The target is a DUF4258 domain-containing protein from Streptomyces.

Target sequence: MSEWRFLRTPHTIDQIAGLPVEARLPALELIDALETDPYAITAPYGEDDGLTRAASFSDWGTMVILCNPITKRITLLAVVWTG

Starting minibinder: PNKIMEEIAKHMPPKMAEIFKKKFPEMVKEVLKILEKNGIDEAENASEKDLEKILKELEKLAKKLGLSPSMVRAIAFFDIEQLKKILEELEKSQ

Predicted complex (target, then binder):
């Protein structure tokens, strides 16, 4: 069973740290959940290209990711917080 | 048929997968050219400026090929050794 890895680059860390305090734990929890199988808990973002996915970690927070099914790596493209 | 191409295409709607498969050899070849032009032998070695430049070139390539920017970006940030292996396999099947 292949395990996915969410890339925790300085850019990714800065984006999560830039969230309001109440948003950080839900975002980290989504990141952990994504490493099991991102396709199971996300939906296509925009036109379905099979690789760009989105998931909500809060009523106010959405994460847009790039899924690489060959390397099993997940790259954060954007995090949106509207709260 | 390239195994990596097919594995990626499995995640796409049939129409998108058909376009992706048709353009895949050209995309891989052009992505490798972009990486070589920018002196990138491994993604982690690229400077922040190089990464920004690559993203713009990748967006232009995606528009040229009729592919989503994410498709081209995903391929560009694969392991460079994997990209070279993919190109080698594609050239054998041609």
């Amino acid at each position: 069973m292949s395990e996915w890895r969410f890339l925790r680059t300085p850019h990714t860390i800065d984006q999560i740290a830039g969230l309001p305090v109440e948003a950080r734990l839900p975002a980290l929890e989504l990141i952990d959940a994504l490493e099991t199988d991102p396709y199971a808990i996300t939906a296509p973002y925009g036109e379905d290209d099979g690789l760009t996915r989105a998931a909500s970690f809060s009523d106010w927070g959405t994460m847009v990711i790039l899924c690489n099914p060959i390397t099993k790596r997940i790259t954060l493209l954007a995090v949106v917080w509207t709260g | 048929p390239n195994k990596i191409m097919e594995e990626i295409a499995k995640h796409m709607p049939p129409k998108m997968a058909e376009i992706f498969k048709k353009k895949f050899p050209e995309m891989v070849k052009e992505v490798l050219k972009i990486l070589e032009k920018n002196g990138i032998d491994e993604a982690e070695n690229a400077s922040e400026k190089d990464l920004e430049k690559i993203l713009k070139e990748l967006e232009k390539l995606a528009k040229k090929l009729g592919l989503s920017p994410s498709m081209v970006r995903a391929i560009a940030f694969f392991d460079i050794e994997q990209l070279k292996k993919i190109l080698e396999e594609l050239e054998k099947s041609q």

All structures and binding changes here are predictions from a computational model, not measurements.

## Step 1

What do the binder changes Ile8Tyr and Arg73Val do to binding?

Result: Predicted binding becomes much stronger, making this the current lead. In helix 1, Ile8 rests against target Leu51 and Ile70, whereas Tyr8 lies along Asn68, Pro69 and Ile70 and hydrogen-bonds to Asn68. In helix 4, Val73 settles against target Leu66, which arginine only grazes. Either change could contribute.

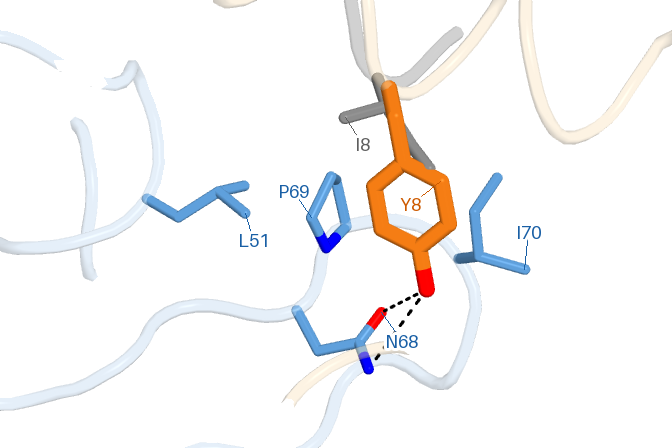
Ile8Tyr, with the old side chain gray, the new one orange, and target Leu51, Asn68, Pro69 and Ile70 blue. In every panel, a dashed line is a polar contact in that particular model; only those that persist from model to model count as bonds in the text.

## Step 2

How does His11Phe in the binder's first helix affect affinity?

Result: Predicted affinity is about the same, so histidine stays. Both rings meet target Tyr39 and Pro69, though phenylalanine gives up Gly50. Either ring seems adequate here.

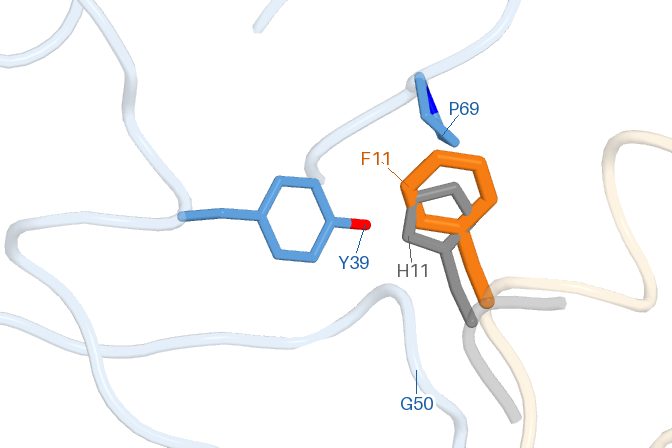
His11Phe beside target Tyr39, Gly50 and Pro69.

## Step 3

Does the binder attach better after Phe77Gln?

Result: Yes, it is predicted to, and the change is kept. From helix 4, phenylalanine only brushes target Thr75, while glutamine hydrogen-bonds to Asn68 and Thr75. An amide, able to donate and accept hydrogen bonds, probably suits these polar strand residues.

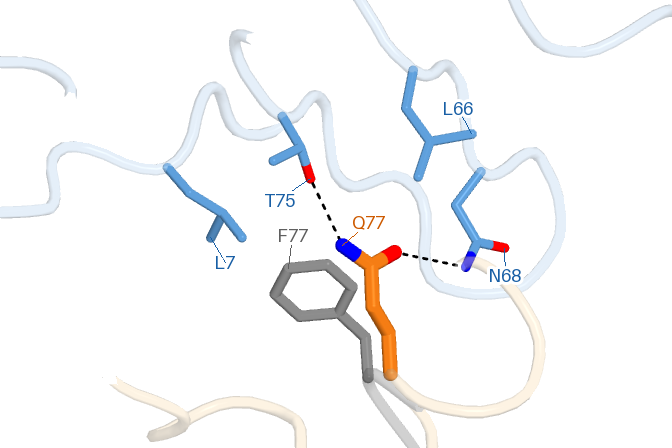
Phe77Gln among target Leu7, Leu66, Asn68 and Thr75.

## Step 4

Do Tyr8Leu and Gln77Phe improve the fit?

Result: No, modelled binding worsens greatly, and the current lead stands. Leu8 still meets target Pro69 and Ile70 but loses Leu51 and Asn68. Phe77 leans on target Leu7 and Thr75 without glutamine's hydrogen bonds. Nonpolar contact apparently cannot replace the lost polar interactions.

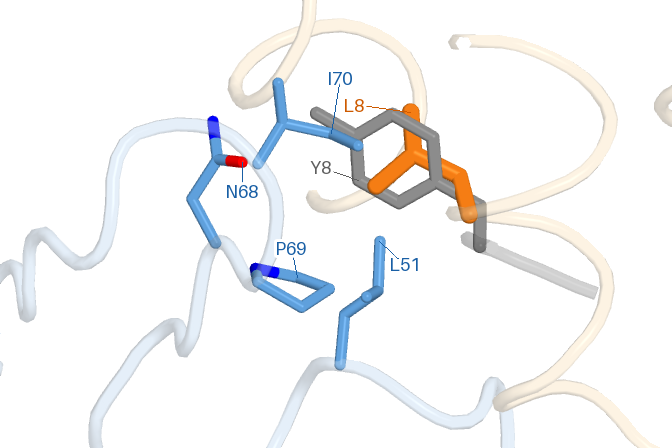
Tyr8Leu beside target Leu51, Asn68, Pro69 and Ile70.

## Step 5

Do Tyr8Arg and Ser68Gln do anything to binding?

Result: Yes, they sharply weaken predicted binding, and neither is kept. In the current lead, Tyr8 hydrogen-bonds to target Asn68, and the binder's loop residue Ser68 to target Asp49. The variant cannot be placed reliably, so its contacts are unknown.

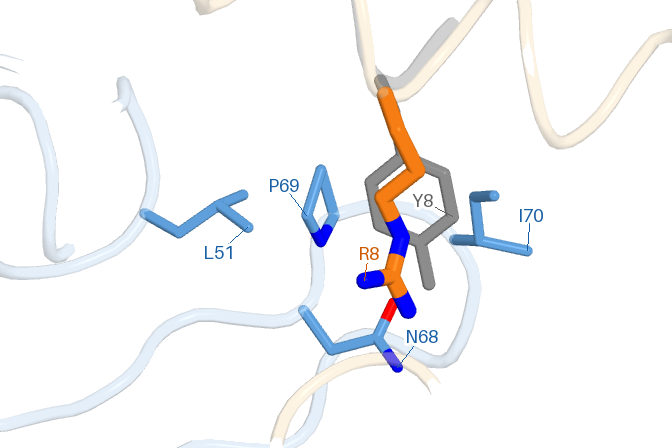
Tyr8Arg with target Leu51, Asn68, Pro69 and Ile70.

## Step 6

Are Ala74Leu and Phe78Tyr bad news for the binder?

Result: Yes, computed binding weakens, so both are dropped. Ala74, in helix 4, makes a backbone hydrogen bond to target Asn68; leucine instead presses against target Leu51 and Leu66. In the following loop, Tyr78 loses phenylalanine's hold on target Ile70 and Thr71. Binder His11 also slips from target Tyr39 and Gly50, suggesting a shifted fit.

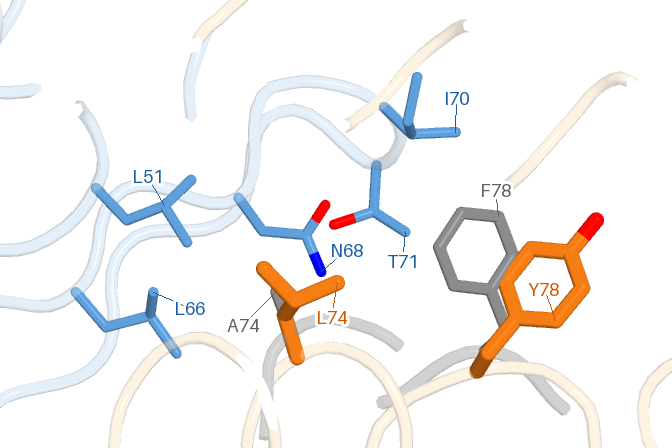
Ala74Leu and Phe78Tyr with target Leu51, Leu66, Asn68, Ile70 and Thr71.

## Step 7

What follows from Ala74Asp and Phe78Gln?

Result: Predicted binding becomes much weaker, and the current lead stays. No trustworthy arrangement emerges to show what becomes of the contacts with target Asn68, Ile70 and Thr71. Burying a charge and removing a hydrophobic ring could each be costly.

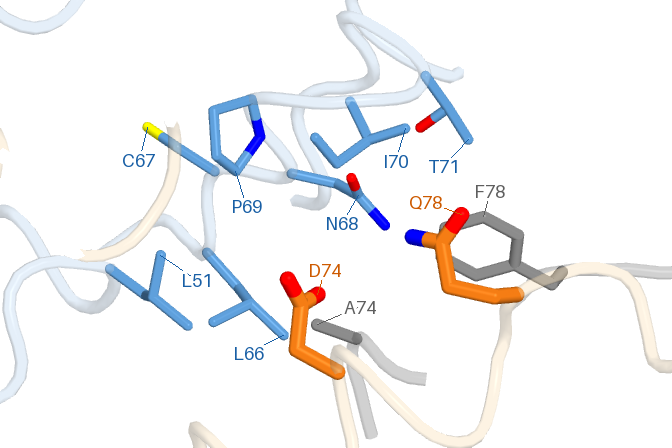
Ala74Asp and Phe78Gln near target Leu51 and Leu66 through Thr71.

## Step 8

What effect does Phe78Arg alone have on affinity?

Result: Computed affinity decreases, so phenylalanine stays. Arginine still reaches target Ile70 but loses Thr71. A nonpolar ring probably covers this loop better than a flexible, charged chain.

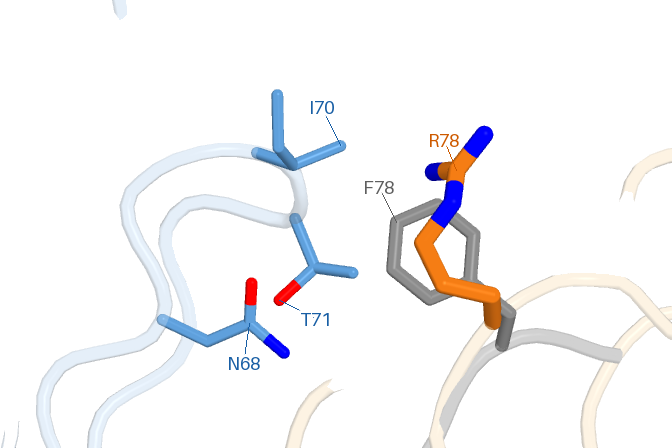
Phe78Arg beside target Asn68, Ile70 and Thr71.

## Step 9

Does the binder hold on better with Glu48Tyr and Gln77Leu?

Result: No, predicted attachment is far poorer, and both are discarded. In helix 3, position 48 trades a hydrogen bond to target His11 for one to Thr75. Binder Leu77 merely skims target Leu66 and Thr75 and cannot form glutamine's hydrogen bonds, a plausible part of the loss.

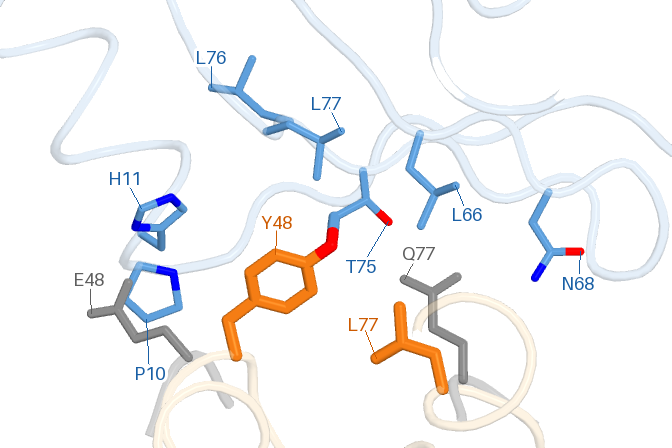
Glu48Tyr and Gln77Leu with target His11, Leu66, Asn68 and Thr75.

## Step 10

Do Pro13Ser and Ser70Thr make the surfaces more complementary?

Result: No, modelled binding is much worse, and neither is kept. Ser13 largely loses proline's contact with target Asp48. In helix 4, Thr70 preserves the hydrogen bond to target Thr52 and adds contact with Leu66. Losing proline may loosen the binder's loop, but threonine's share is unknown.

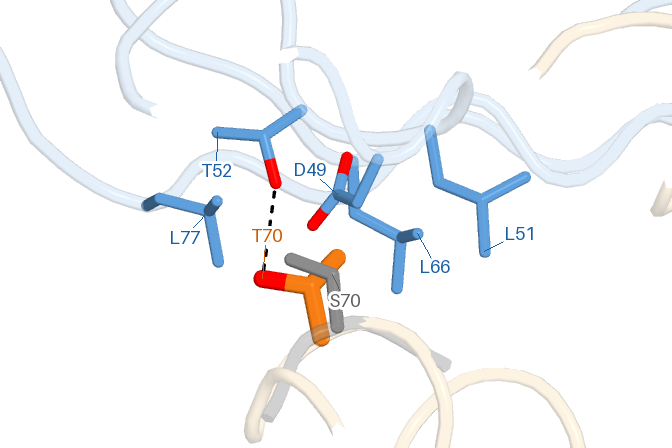
Ser70Thr near target Leu51, Thr52 and Leu66.

## Step 11

Do the binder changes Leu51Met and Val73Arg matter at all?

Result: Yes, predicted binding strengthens, and this becomes the current lead. Neither residue at position 51, in helix 3, steadily touches the target, and the restored arginine only grazes target Leu66, where valine sits closely. Binder Gln77, however, gains a hydrogen bond to target Thr71 and contact with the target's own Arg73. The benefit may be indirect, and neither change can claim it alone.

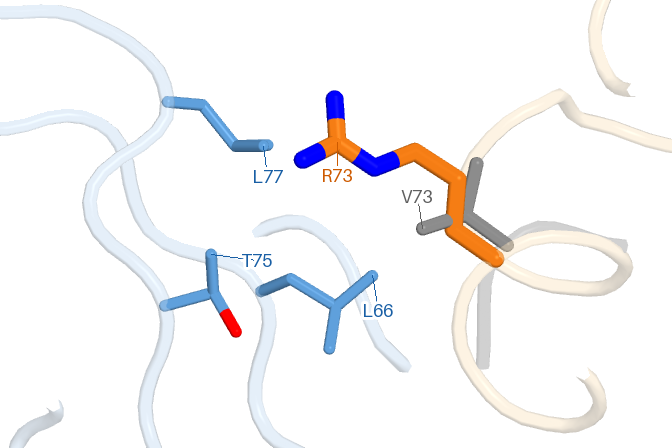
Val73Arg beside target Leu66, Thr75 and Leu77.

## Step 12

Does Met12Asn spell trouble for binding?

Result: Yes, predicted binding falls steeply, so methionine stays. This loop residue only brushes target Asp49, Gly50 and Leu51, and the variant has no dependable placement. Those light contacts do not explain so large a loss.

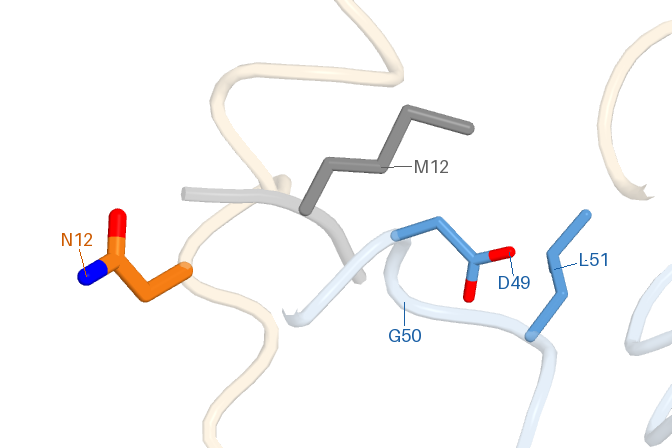
Met12Asn, laid onto the earlier design's pose, near target Asp49, Gly50 and Leu51.

## Step 13

What happens to binding with Met12Trp and Arg73Val?

Result: It becomes much weaker in the model, and the current lead stands. Trp12 covers target Asp49, Gly50 and Leu51 and hydrogen-bonds to the Asp49 backbone, while Val73 regains target Leu66. Yet binder Gln77 loses target Thr71 and Arg73, and Tyr8 eases away from target Asn68. The added contact may come at their expense.

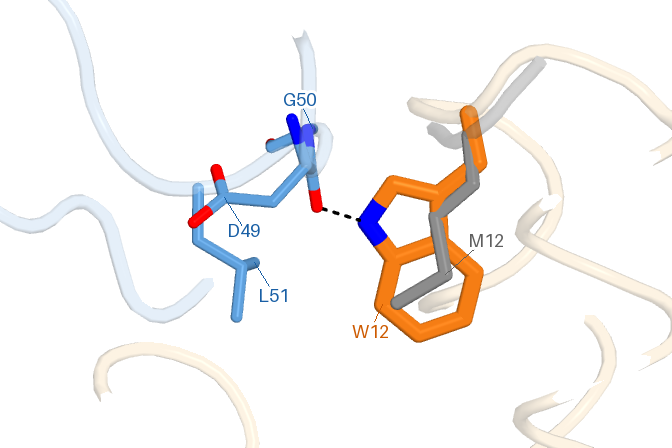
Met12Trp beside target Asp49, Gly50 and Leu51.

## Step 14

How does affinity respond to Met16Tyr and Ser70Ile?

Result: Predicted affinity drops greatly, and neither is kept. In helix 2, Tyr16 retains target Asp49 but loses Glu47. Binder Ile70 meets target Leu66 and Leu77 but has no hydroxyl to offer Thr52. Either loss could matter.

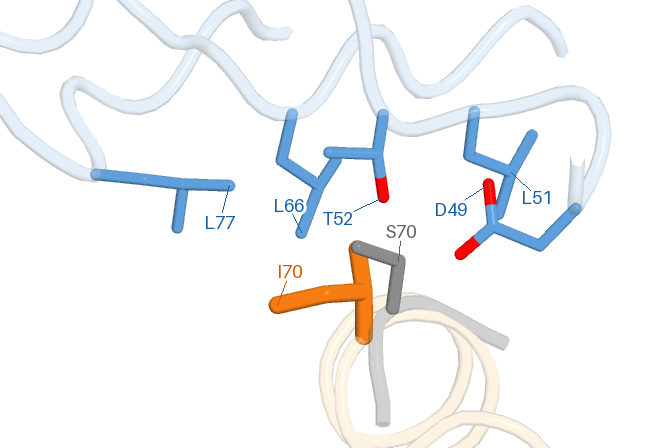
Ser70Ile near target Thr52, Leu66 and Leu77.

## Step 15

Is attachment better after Tyr8Leu and Met12Phe?

Result: No, it is predicted to be far worse, so both are dropped. Phe12 settles against target Leu51, which methionine only skims, but Leu8 loses target Asn68. The new hydrophobic contact apparently fails to compensate.

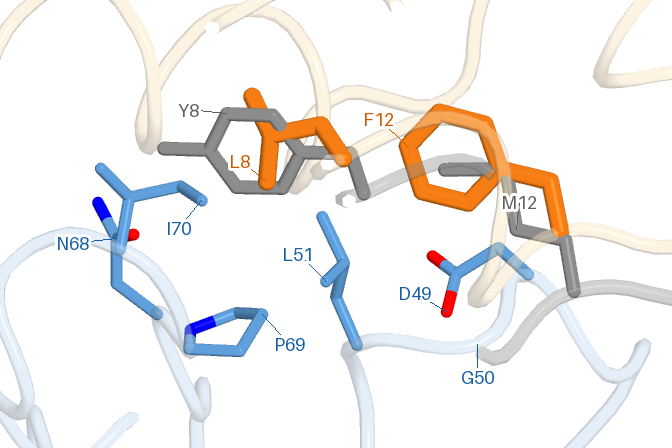
Tyr8Leu and Met12Phe with target Asp49 through Leu51 and Asn68 through Ile70.

## Step 16

Do Ile4Val and Ala74Gln improve the interface?

Result: No, computed binding worsens sharply, and the current lead stays. In helix 1, Val4 engages target Ile70 more closely. Gln74 reaches target Leu51, Asn68 and the Cys67 backbone, but binder Met16 loses target Glu47 and Asp49. A longer side chain at 74 may wedge the surfaces apart.

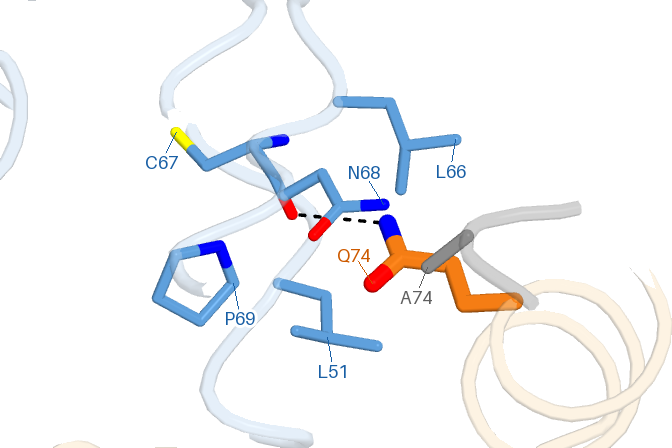
Ala74Gln among target Leu51, Cys67 and Asn68.

## Step 17

Does Tyr8Leu do anything by itself?

Result: Yes, it weakens predicted binding, so tyrosine stays. Leucine keeps target Pro69 and Ile70 but neither touches nor hydrogen-bonds to Asn68. This isolates the value of Tyr8, which likely comes from combining a broad ring with a hydroxyl.

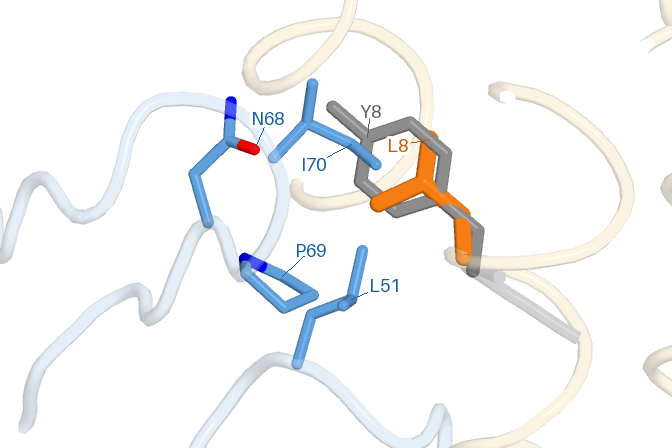
Tyr8Leu with target Leu51, Asn68, Pro69 and Ile70.

## Step 18

Are Pro13Lys and Gln77Met bad for binding?

Result: Yes, modelled binding weakens, and neither is kept. Lys13 replaces proline's contact with target Asp48 by a salt bridge, but Met77 forfeits the hydrogen bonds to target Asn68, Thr71 and Thr75. That loss may outweigh the charge pair, though removing proline could also hurt.

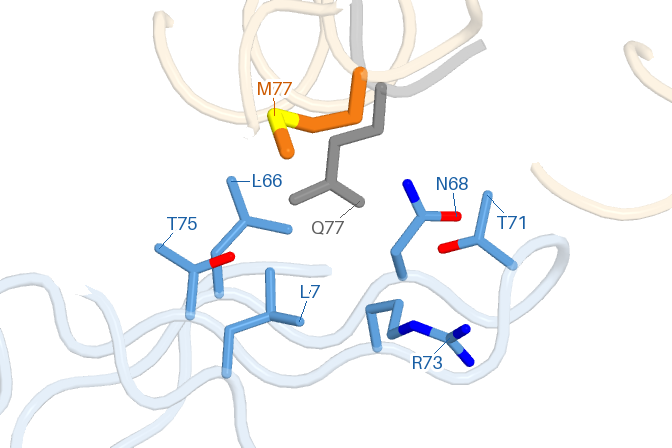
Gln77Met among target Leu7, Asn68, Thr71, Arg73 and Thr75.

## What the target wants

The best design overall comes from step 11. It differs from the start by Ile8Tyr, Leu51Met and Phe77Gln and is predicted to bind far better, with a confidently modelled interface.

Final sequence: PNKIMEEYAKHMPPKMAEIFKKKFPEMVKEVLKILEKNGIDEAENASEKDMEKILKELEKLAKKLGLSPSMVRAIAQFDIEQLKKILEELEKSQ

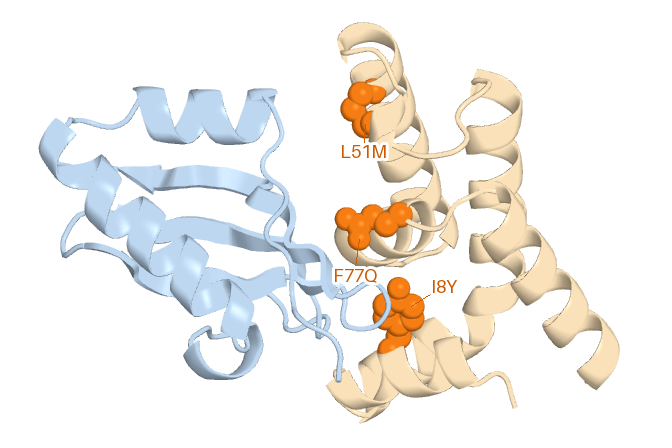
The final complex, with the target pale blue, the binder pale orange and side chains that differ from the start as orange spheres.

The predictions favor a binder that surrounds the target's stretch from Asn68 to Thr75 with both rings and hydrogen bonds. That means tyrosine at binder position 8, glutamine at 77 for the polar residues, and phenylalanine at 78 over Ile70 and Thr71.

Along target Glu47 to Thr52, the favored binder keeps Pro13, Met16 and Met71 for close contact, and small hydroxyl side chains at 68 and 70 for hydrogen bonds, although none of these is tested alone. Binder position 11 accepts histidine or phenylalanine, while 12 does best as methionine. Binder Met51 and Arg73 are supported only as a pair.

The predictions argue against leucine at 8, asparagine at 12 and arginine at 78. Paired changes also caution against nonpolar residues at 77, aromatic ones at 12 and anything larger than alanine at 74. Extra contact is no guarantee of stronger predicted binding, especially when it disturbs the interactions around target Asn68.